The target was 6-carboxy-5,6,7,8-tetrahydropterin synthase from Alphaproteobacteria.

Target sequence: MFEQSYTFHFEAAHELGANVEDKPDHPYGHIHGHSFEVTVTLAAEDVGETGWVMDFAALKEECARVHARLDHRFLNTIEGLERPTLENIARYIHAVLSQSITDLYAVEVARPSLKERVKFCPVPGR

Starting minibinder sequence: GSSFKVDKDGGYLLAFYTEYNGEYDTSASAFPLEQEVTEEEVREALENMGLSEEVQEELFPEIMAKLEELQ

Predicted structure:
Amino acid sequence: MFEQSYTFHFEAAHELGANVEDKPDHPYGHIHGHSFEVTVTLAAEDVGETGWVMDFAALKEECARVHARLDHRFLNTIEGLERPTLENIARYIHAVLSQSITDLYAVEVARPSLKERVKFCPVPGR
Amino acid sequence: GSSFKVDKDGGYLLAFYTEYNGEYDTSASAFPLEQEVTEEEVREALENMGLSEEVQEELFPEIMAKLEELQ
């Protein structure tokens, strides 16, 4: 079994005020910005005649399309990211990449400066 | 350093400030373009970004100028 990963980062603003309305001094009550780190992982039982899980150049190109959608954005304004938790960002990225990548295993989204990370591994059969 | 961007949907001016200290650490705020934003609101947003007073004083006039240009 092989796992292939690629990591990129983007900067974006987001707000989670709807999650903390009853906590007036909660740090999430204001618009924030972060450097987000994204790791995309593909998994394959074996490699075929090519010798790879996926061409890294193709993988980078697909990730660049995701980067262009998210980088330097106010994430709350993106359809499907109206509540942009790390979990929802990971799910969103997985959904977009799954349209063009068949062996997509997991998406991780992190805020490294805060030492926070979420990994989205879809339930088998997806 | 600092950077500014109008959000793709045209509703916000975004201000970013990024530092590298072994890893990237970014602060940001967003200012609505379809309503007036006061000086007090800009100063409050800069404080909420958690920036030093020196950086806030550097960014404040840039944000005000961008808002005036875009509104």

All structures and outcomes described here were computed predictions, and none was confirmed by experiment.

## Ser27Thr

Ser27, on the binder's third strand, only grazed the target's Gly33. With Ser27Thr, predicted binding was essentially unaffected, and the starting sequence remained the working design. Threonine grazed the same glycine, so its extra methyl group probably found little to pack against.

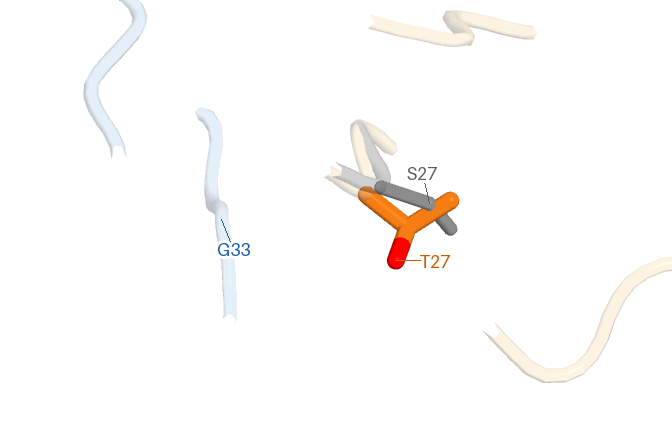
Ser27Thr beside Gly33, with the old side chain in gray, the new one in orange and the target in blue. Here and below, any dashes link polar atoms that lie close in one sampled model; the discussion ignores those that don't recur across predictions.

## Asp9Glu

Asp9, on the binder's first strand, formed a salt bridge with the target's Arg73. When it was lengthened to glutamate, modelled binding stayed about level, and the edit was not kept. The salt bridge survived, suggesting that either acid could reach the arginine.

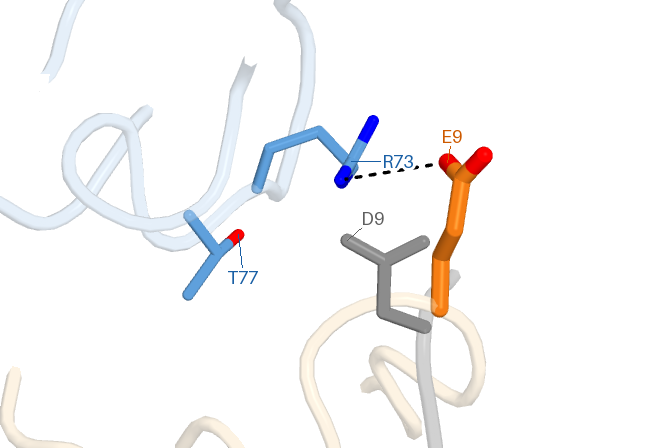
Asp9Glu with target residues Arg73 and Thr77.

## Thr18Ser and Asn48Tyr

Thr18, on the binder's second strand, brushed the target's Glu11, while Asn48, on its first helix, packed against and hydrogen-bonded to the target's His30. The double variant was predicted to bind about as well as the working design and was set aside. Tyr48 lay against target residues Gly29, His30 and His32, hydrogen-bonding to the last. Hydrogen bonds to the target's Ser35 and Ser113 disappeared, however, perhaps offsetting the gains.

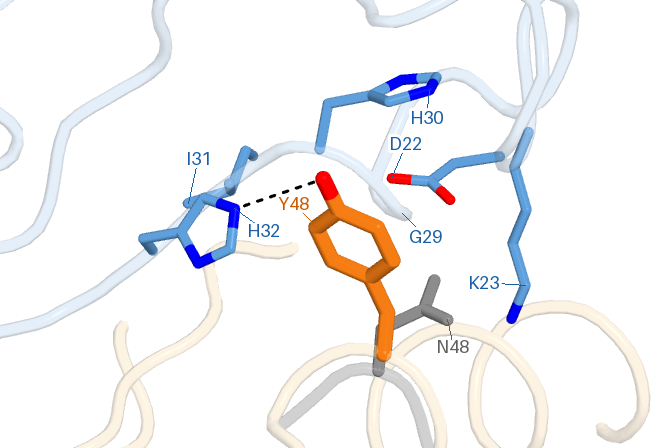
Asn48Tyr with target residues including Gly29, His30 and His32.

## Asp25Leu

Asp25, on the binder's third strand, rested against the target's Ser113 and formed a hydrogen bond with it. Introducing Asp25Leu greatly decreased predicted affinity. The variant could not be placed reliably on the target, plausibly because leucine, although similar in shape, cannot accept a hydrogen bond through its side chain.

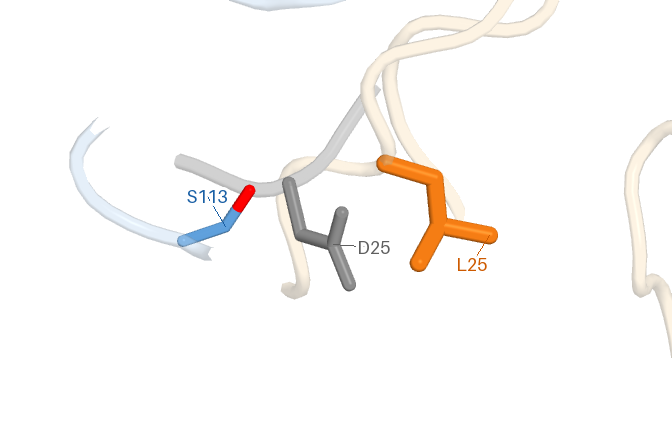
Asp25Leu laid onto the earlier design's pose, beside the target's Ser113.

## Phe16Tyr

Phe16, on the binder's second strand, packed against target residues Glu11, Ala12 and His72. The Phe16Tyr variant performed worse than the working design in the prediction. No trustworthy complex emerged, and the added hydroxyl may have lacked either room or a polar partner.

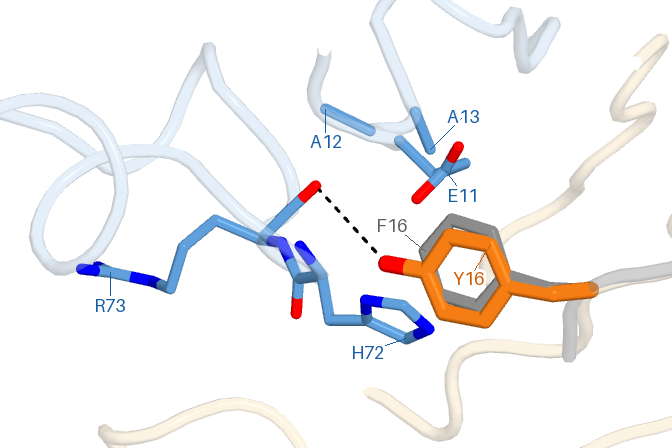
Phe16Tyr among target residues including Glu11, Ala12 and His72.

## Glu23Gly

Glu23, in a binder loop, touched the target's Pro112 and hydrogen-bonded to the backbone of the adjacent Ser113. With Glu23Gly, computed binding hardly changed, and the edit was not retained. Glycine made no lasting contact, and the binder's Asp25 also lost its hold on Ser113. The glutamate therefore seemed dispensable, and a missing hydrogen bond was probably not the whole explanation for Asp25Leu.

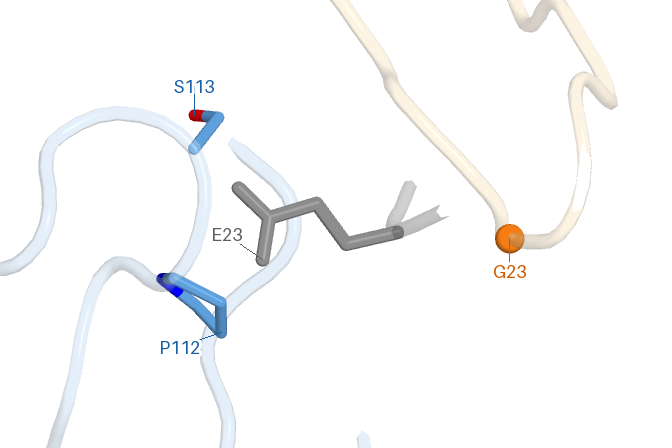
Glu23Gly with target residues Pro112 and Ser113.

## Tyr12Ile and Phe16Gln

Both edits removed rings from the binder's second strand, where Tyr12 met the target's Phe74 and Thr77, and Phe16 met its Glu11, Ala12 and His72. When they were made together, predicted binding went down. The bound arrangement was uncertain, and although lost aromatic packing was a likely cause, neither edit could be blamed separately.

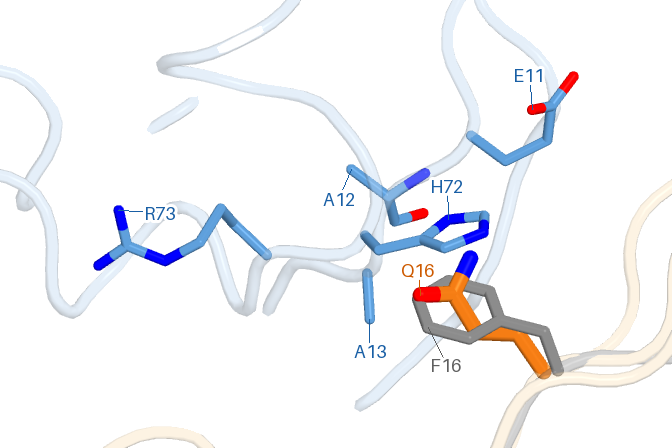
Phe16Gln among target residues including Glu11, Ala12 and His72.

## Glu23Val

This edit put a small hydrophobic side chain in place of the binder glutamate that contacted the target's Pro112 and Ser113. The Glu23Val variant was predicted to be better able to bind, and it became the working design. Valine packed against both residues, and the neighbouring binder residue Tyr24 gained contact with the target's His9. Since glycine had brought no benefit, the gain probably came from nonpolar packing more than from removing the charge.

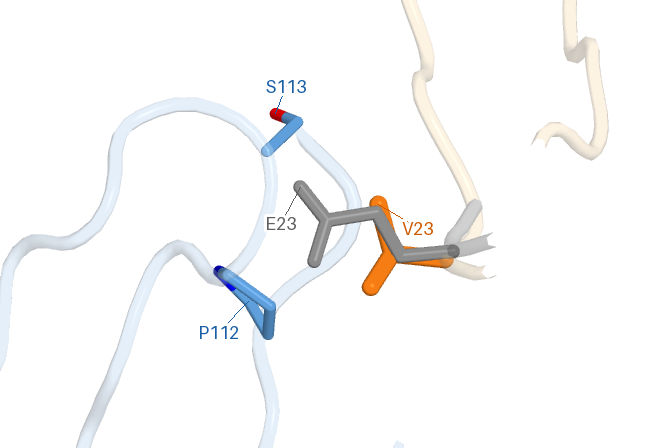
Glu23Val with target residues Pro112 and Ser113.

## Asp7Glu

Asp7, on the binder's first strand, made a salt bridge with the target's Arg73 and a hydrogen bond to the backbone of its Phe74. Introducing Asp7Glu increased predicted affinity, and the edit was carried forward. Glu7 itself only skimmed the target's His72, but the binder's Asp9 took over the bond to Phe74 and packed against Arg73. The longer side chain may have relieved competition between two nearby acids, outweighing the loss of contact between the binder's Asn48 and the target's His30.

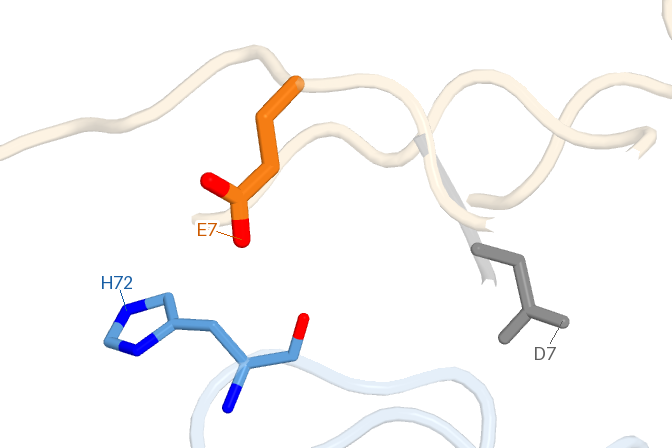
Asp7Glu beside the target's His72, with the old binder laid onto the new pose.

## Lys5Leu and Phe16His

Lys5, on the binder's first strand, leaned on the target's His72, while the binder's Phe16 now contacted target residues Ala12, Ala13 and His72. In the prediction, the double variant performed far worse than the working design. It gave no dependable pose, and this variant alone could not show which edit was responsible.

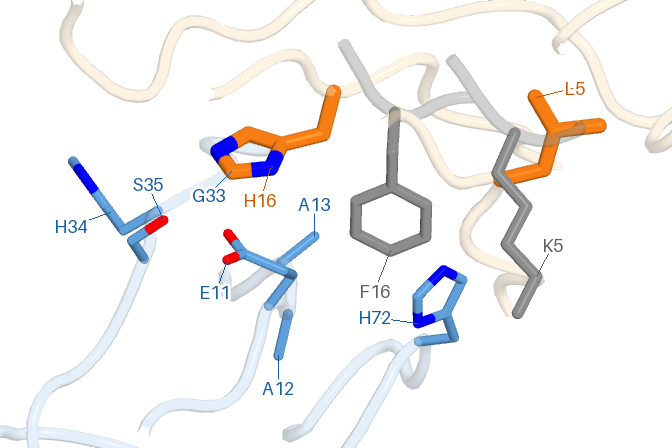
Lys5Leu and Phe16His with target residues including Ala12, Ala13 and His72.

## Thr26Val

Thr26, on the binder's third strand, sat against target residues Glu11, Gly33, His34 and Ser35, hydrogen-bonding to the serine. With Thr26Val, predicted binding suffered badly, and the binder's placement became unreliable. Valine keeps threonine's shape but exchanges its hydroxyl for a methyl, which suggested that this polar patch needed the hydroxyl.

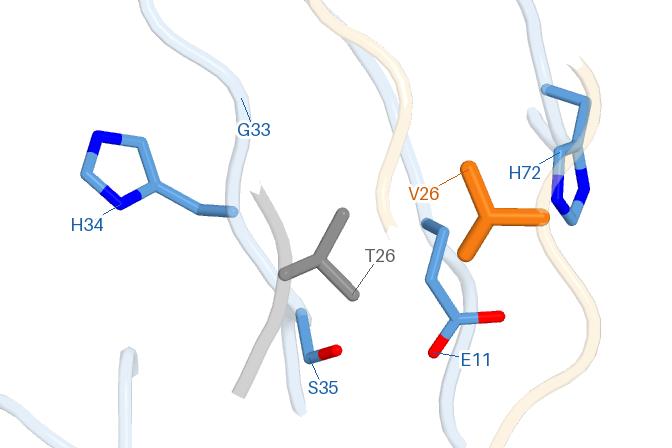
Thr26Val laid onto the earlier design's pose, near target residues including Glu11, His34 and Ser35.

## Phe16His

Here histidine replaced the binder's Phe16, against the target's Ala12, Ala13 and His72, while Lys5 was left intact. When this edit was made alone, modelled binding fell steeply. His16 still touched target residues Glu11, Ala12 and His72, and the binder's first helix even gained contacts. The smaller, more polar ring probably suited the alanine surface poorly, and it could have been enough to account for the result with Lys5Leu.

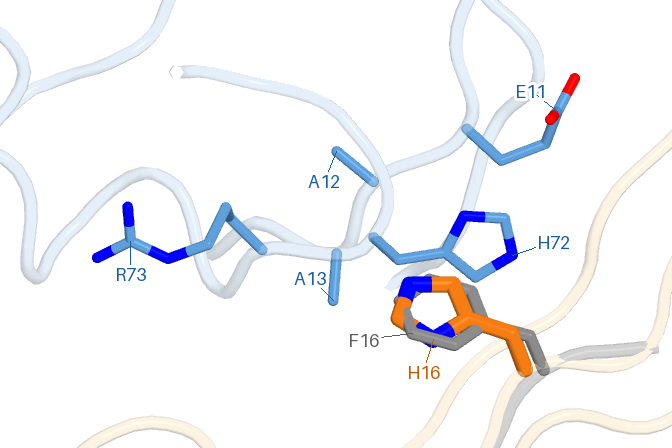
Phe16His among target residues including Ala12, Ala13 and His72.

## Glu41Trp

Glu41, on the binder's first helix, had no persistent contact with the target. The Glu41Trp variant was predicted to be about equally able to bind and was not adopted. Tryptophan reached the target's Pro27, but packing on this part of the loop apparently added little.

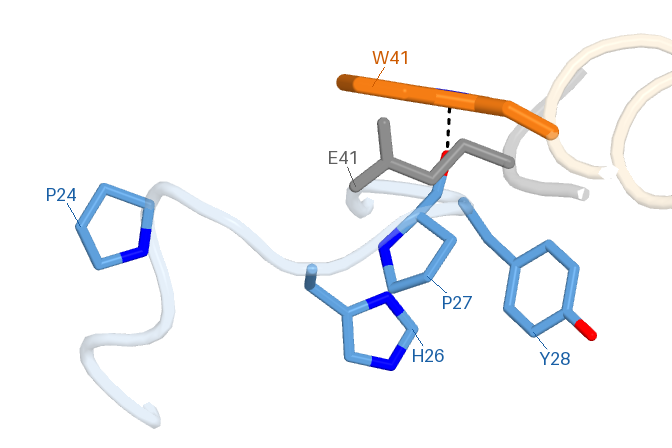
Glu41Trp with target residues Pro24, His26, Pro27 and Tyr28.

## Phe31Lys

Phe31, on the binder's third strand, likewise made no stable contact with the target. Introducing Phe31Lys sharply decreased computed affinity. Lysine found no partner either, but the pose shifted, separating the binder's Tyr12 from the target's Thr77 and the binder's Ala28 from the target's Ala13. The phenylalanine may have supported the binder's own fold in a way that a charged, flexible side chain could not.

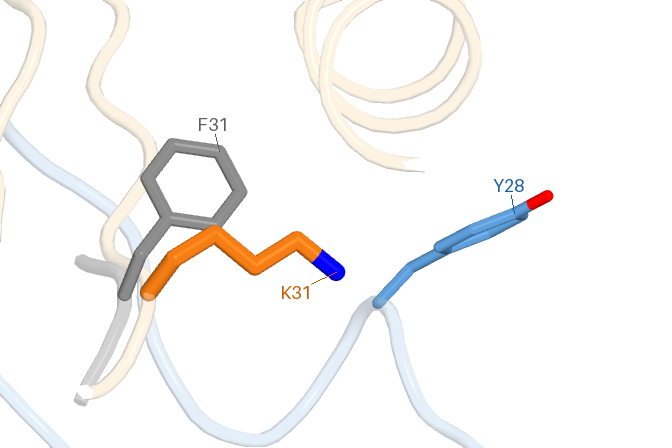
Phe31Lys with the target's Tyr28.

## Phe16Leu

This edit kept binder position 16 hydrophobic but removed the ring that lay on the target's Ala12, Ala13 and His72. The variant was predicted to perform far worse than the working design. Leucine still reached target residues Glu11, Ala12 and His72, so the contacts alone did not explain the drop. Taken with the other replacements, it pointed to a need for a flat, nonpolar ring.

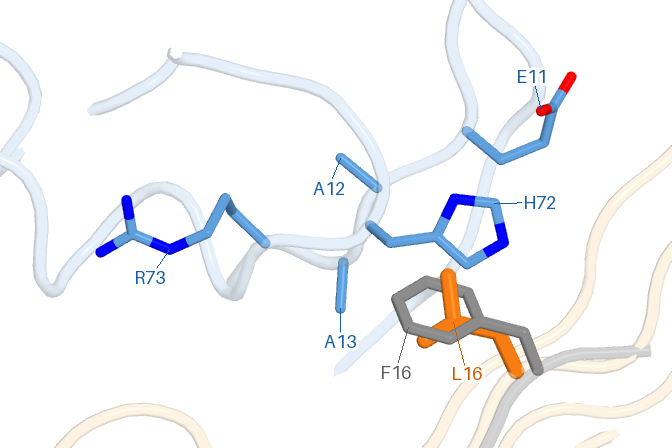
Phe16Leu among target residues including Glu11, Ala12 and His72.

## Asp9Pro

The binder's Asp9 now packed against the target's Arg73, formed a salt bridge with it and hydrogen-bonded to the backbone of the adjacent Phe74. With Asp9Pro, modelled binding suffered severely, and no credible complex was obtained. Unlike the glutamate tolerated earlier, proline removed the negative charge, and it may also have distorted the strand.

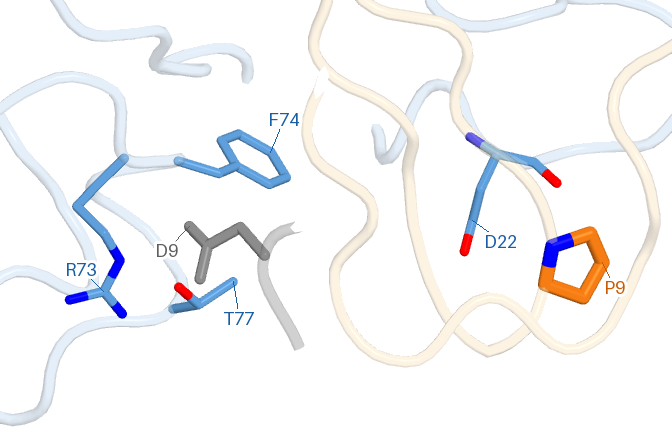
Asp9Pro laid onto the earlier design's pose, near target residues including Arg73 and Phe74.

## Glu7Leu and Glu44Tyr

The binder's Glu7 made only glancing contact with the target's His72, and Glu44, on the binder's first helix, had no consistent target partner. When both edits were made, predicted binding went up, and the pair entered the working design. Leu7 packed against His72, and Tyr44 against the target's His26. Both side chains plausibly covered a histidine ring better than glutamate had, although their contributions could not be separated.

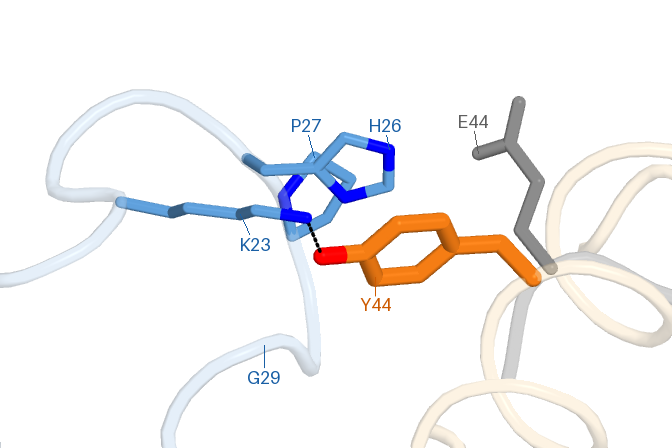
Glu44Tyr with target residues Lys23, His26, Pro27 and Gly29.

## Leu7Thr

Threonine, a residue common in strands, replaced the binder's Leu7, which rested on the target's His72. The Leu7Thr variant was predicted to be much less able to bind. Thr7 lost the histidine and only grazed the target's Phe74. As aspartate had also fared worse than glutamate here, a short polar side chain probably could not reach His72 usefully.

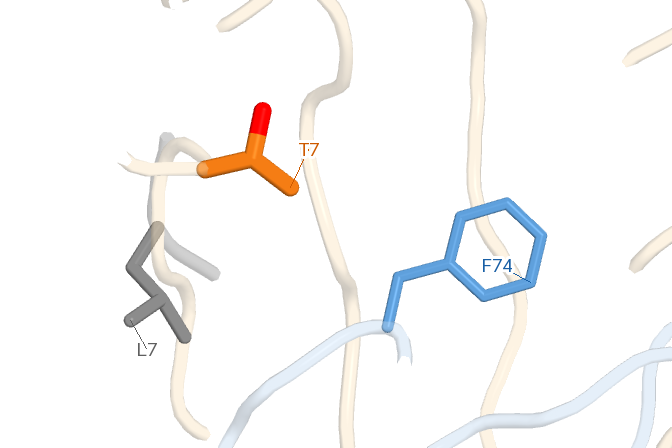
Leu7Thr beside the target's Phe74, with the old binder laid onto the new pose.

## The resulting design

The best design overall carried Asp7Leu (by way of glutamate), Glu23Val and Glu44Tyr. It was predicted to bind far better than the starting design, and its interface was modelled with confidence.

Final sequence: GSSFKVLKDGGYLLAFYTEYNGVYDTSASAFPLEQEVTEEEVRYALENMGLSEEVQEELFPEIMAKLEELQ

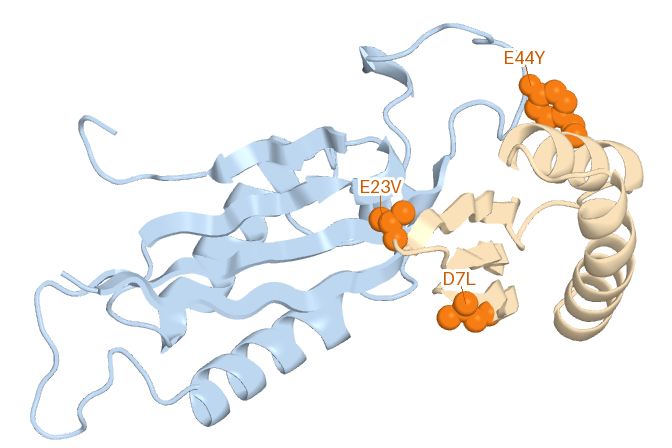
The whole final complex, with the target in pale blue, the binder in pale orange and the side chains that differ from the start as orange spheres.

The predictions favored an interface carried by the binder's strands. Position 16 needed phenylalanine against target residues Glu11 to Ala13 and His72. Around it, the preferred polar residues were an acid at position 9 for the target's Arg73, aspartate at 25 for its Ser113 and threonine at 26 for its Ser35. Phenylalanine was also worth keeping at binder position 31, where it met the target's Tyr28 in the final complex.

Elsewhere the predictions favored hydrophobic or aromatic packing: valine at binder position 23 against the target's Pro112 and, as a pair, leucine at 7 and tyrosine at 44 against its His72 and His26. They argued against tyrosine, histidine or leucine at binder position 16, nonpolar look-alikes at 25 and 26, proline at 9, lysine at 31 and a short polar side chain at 7.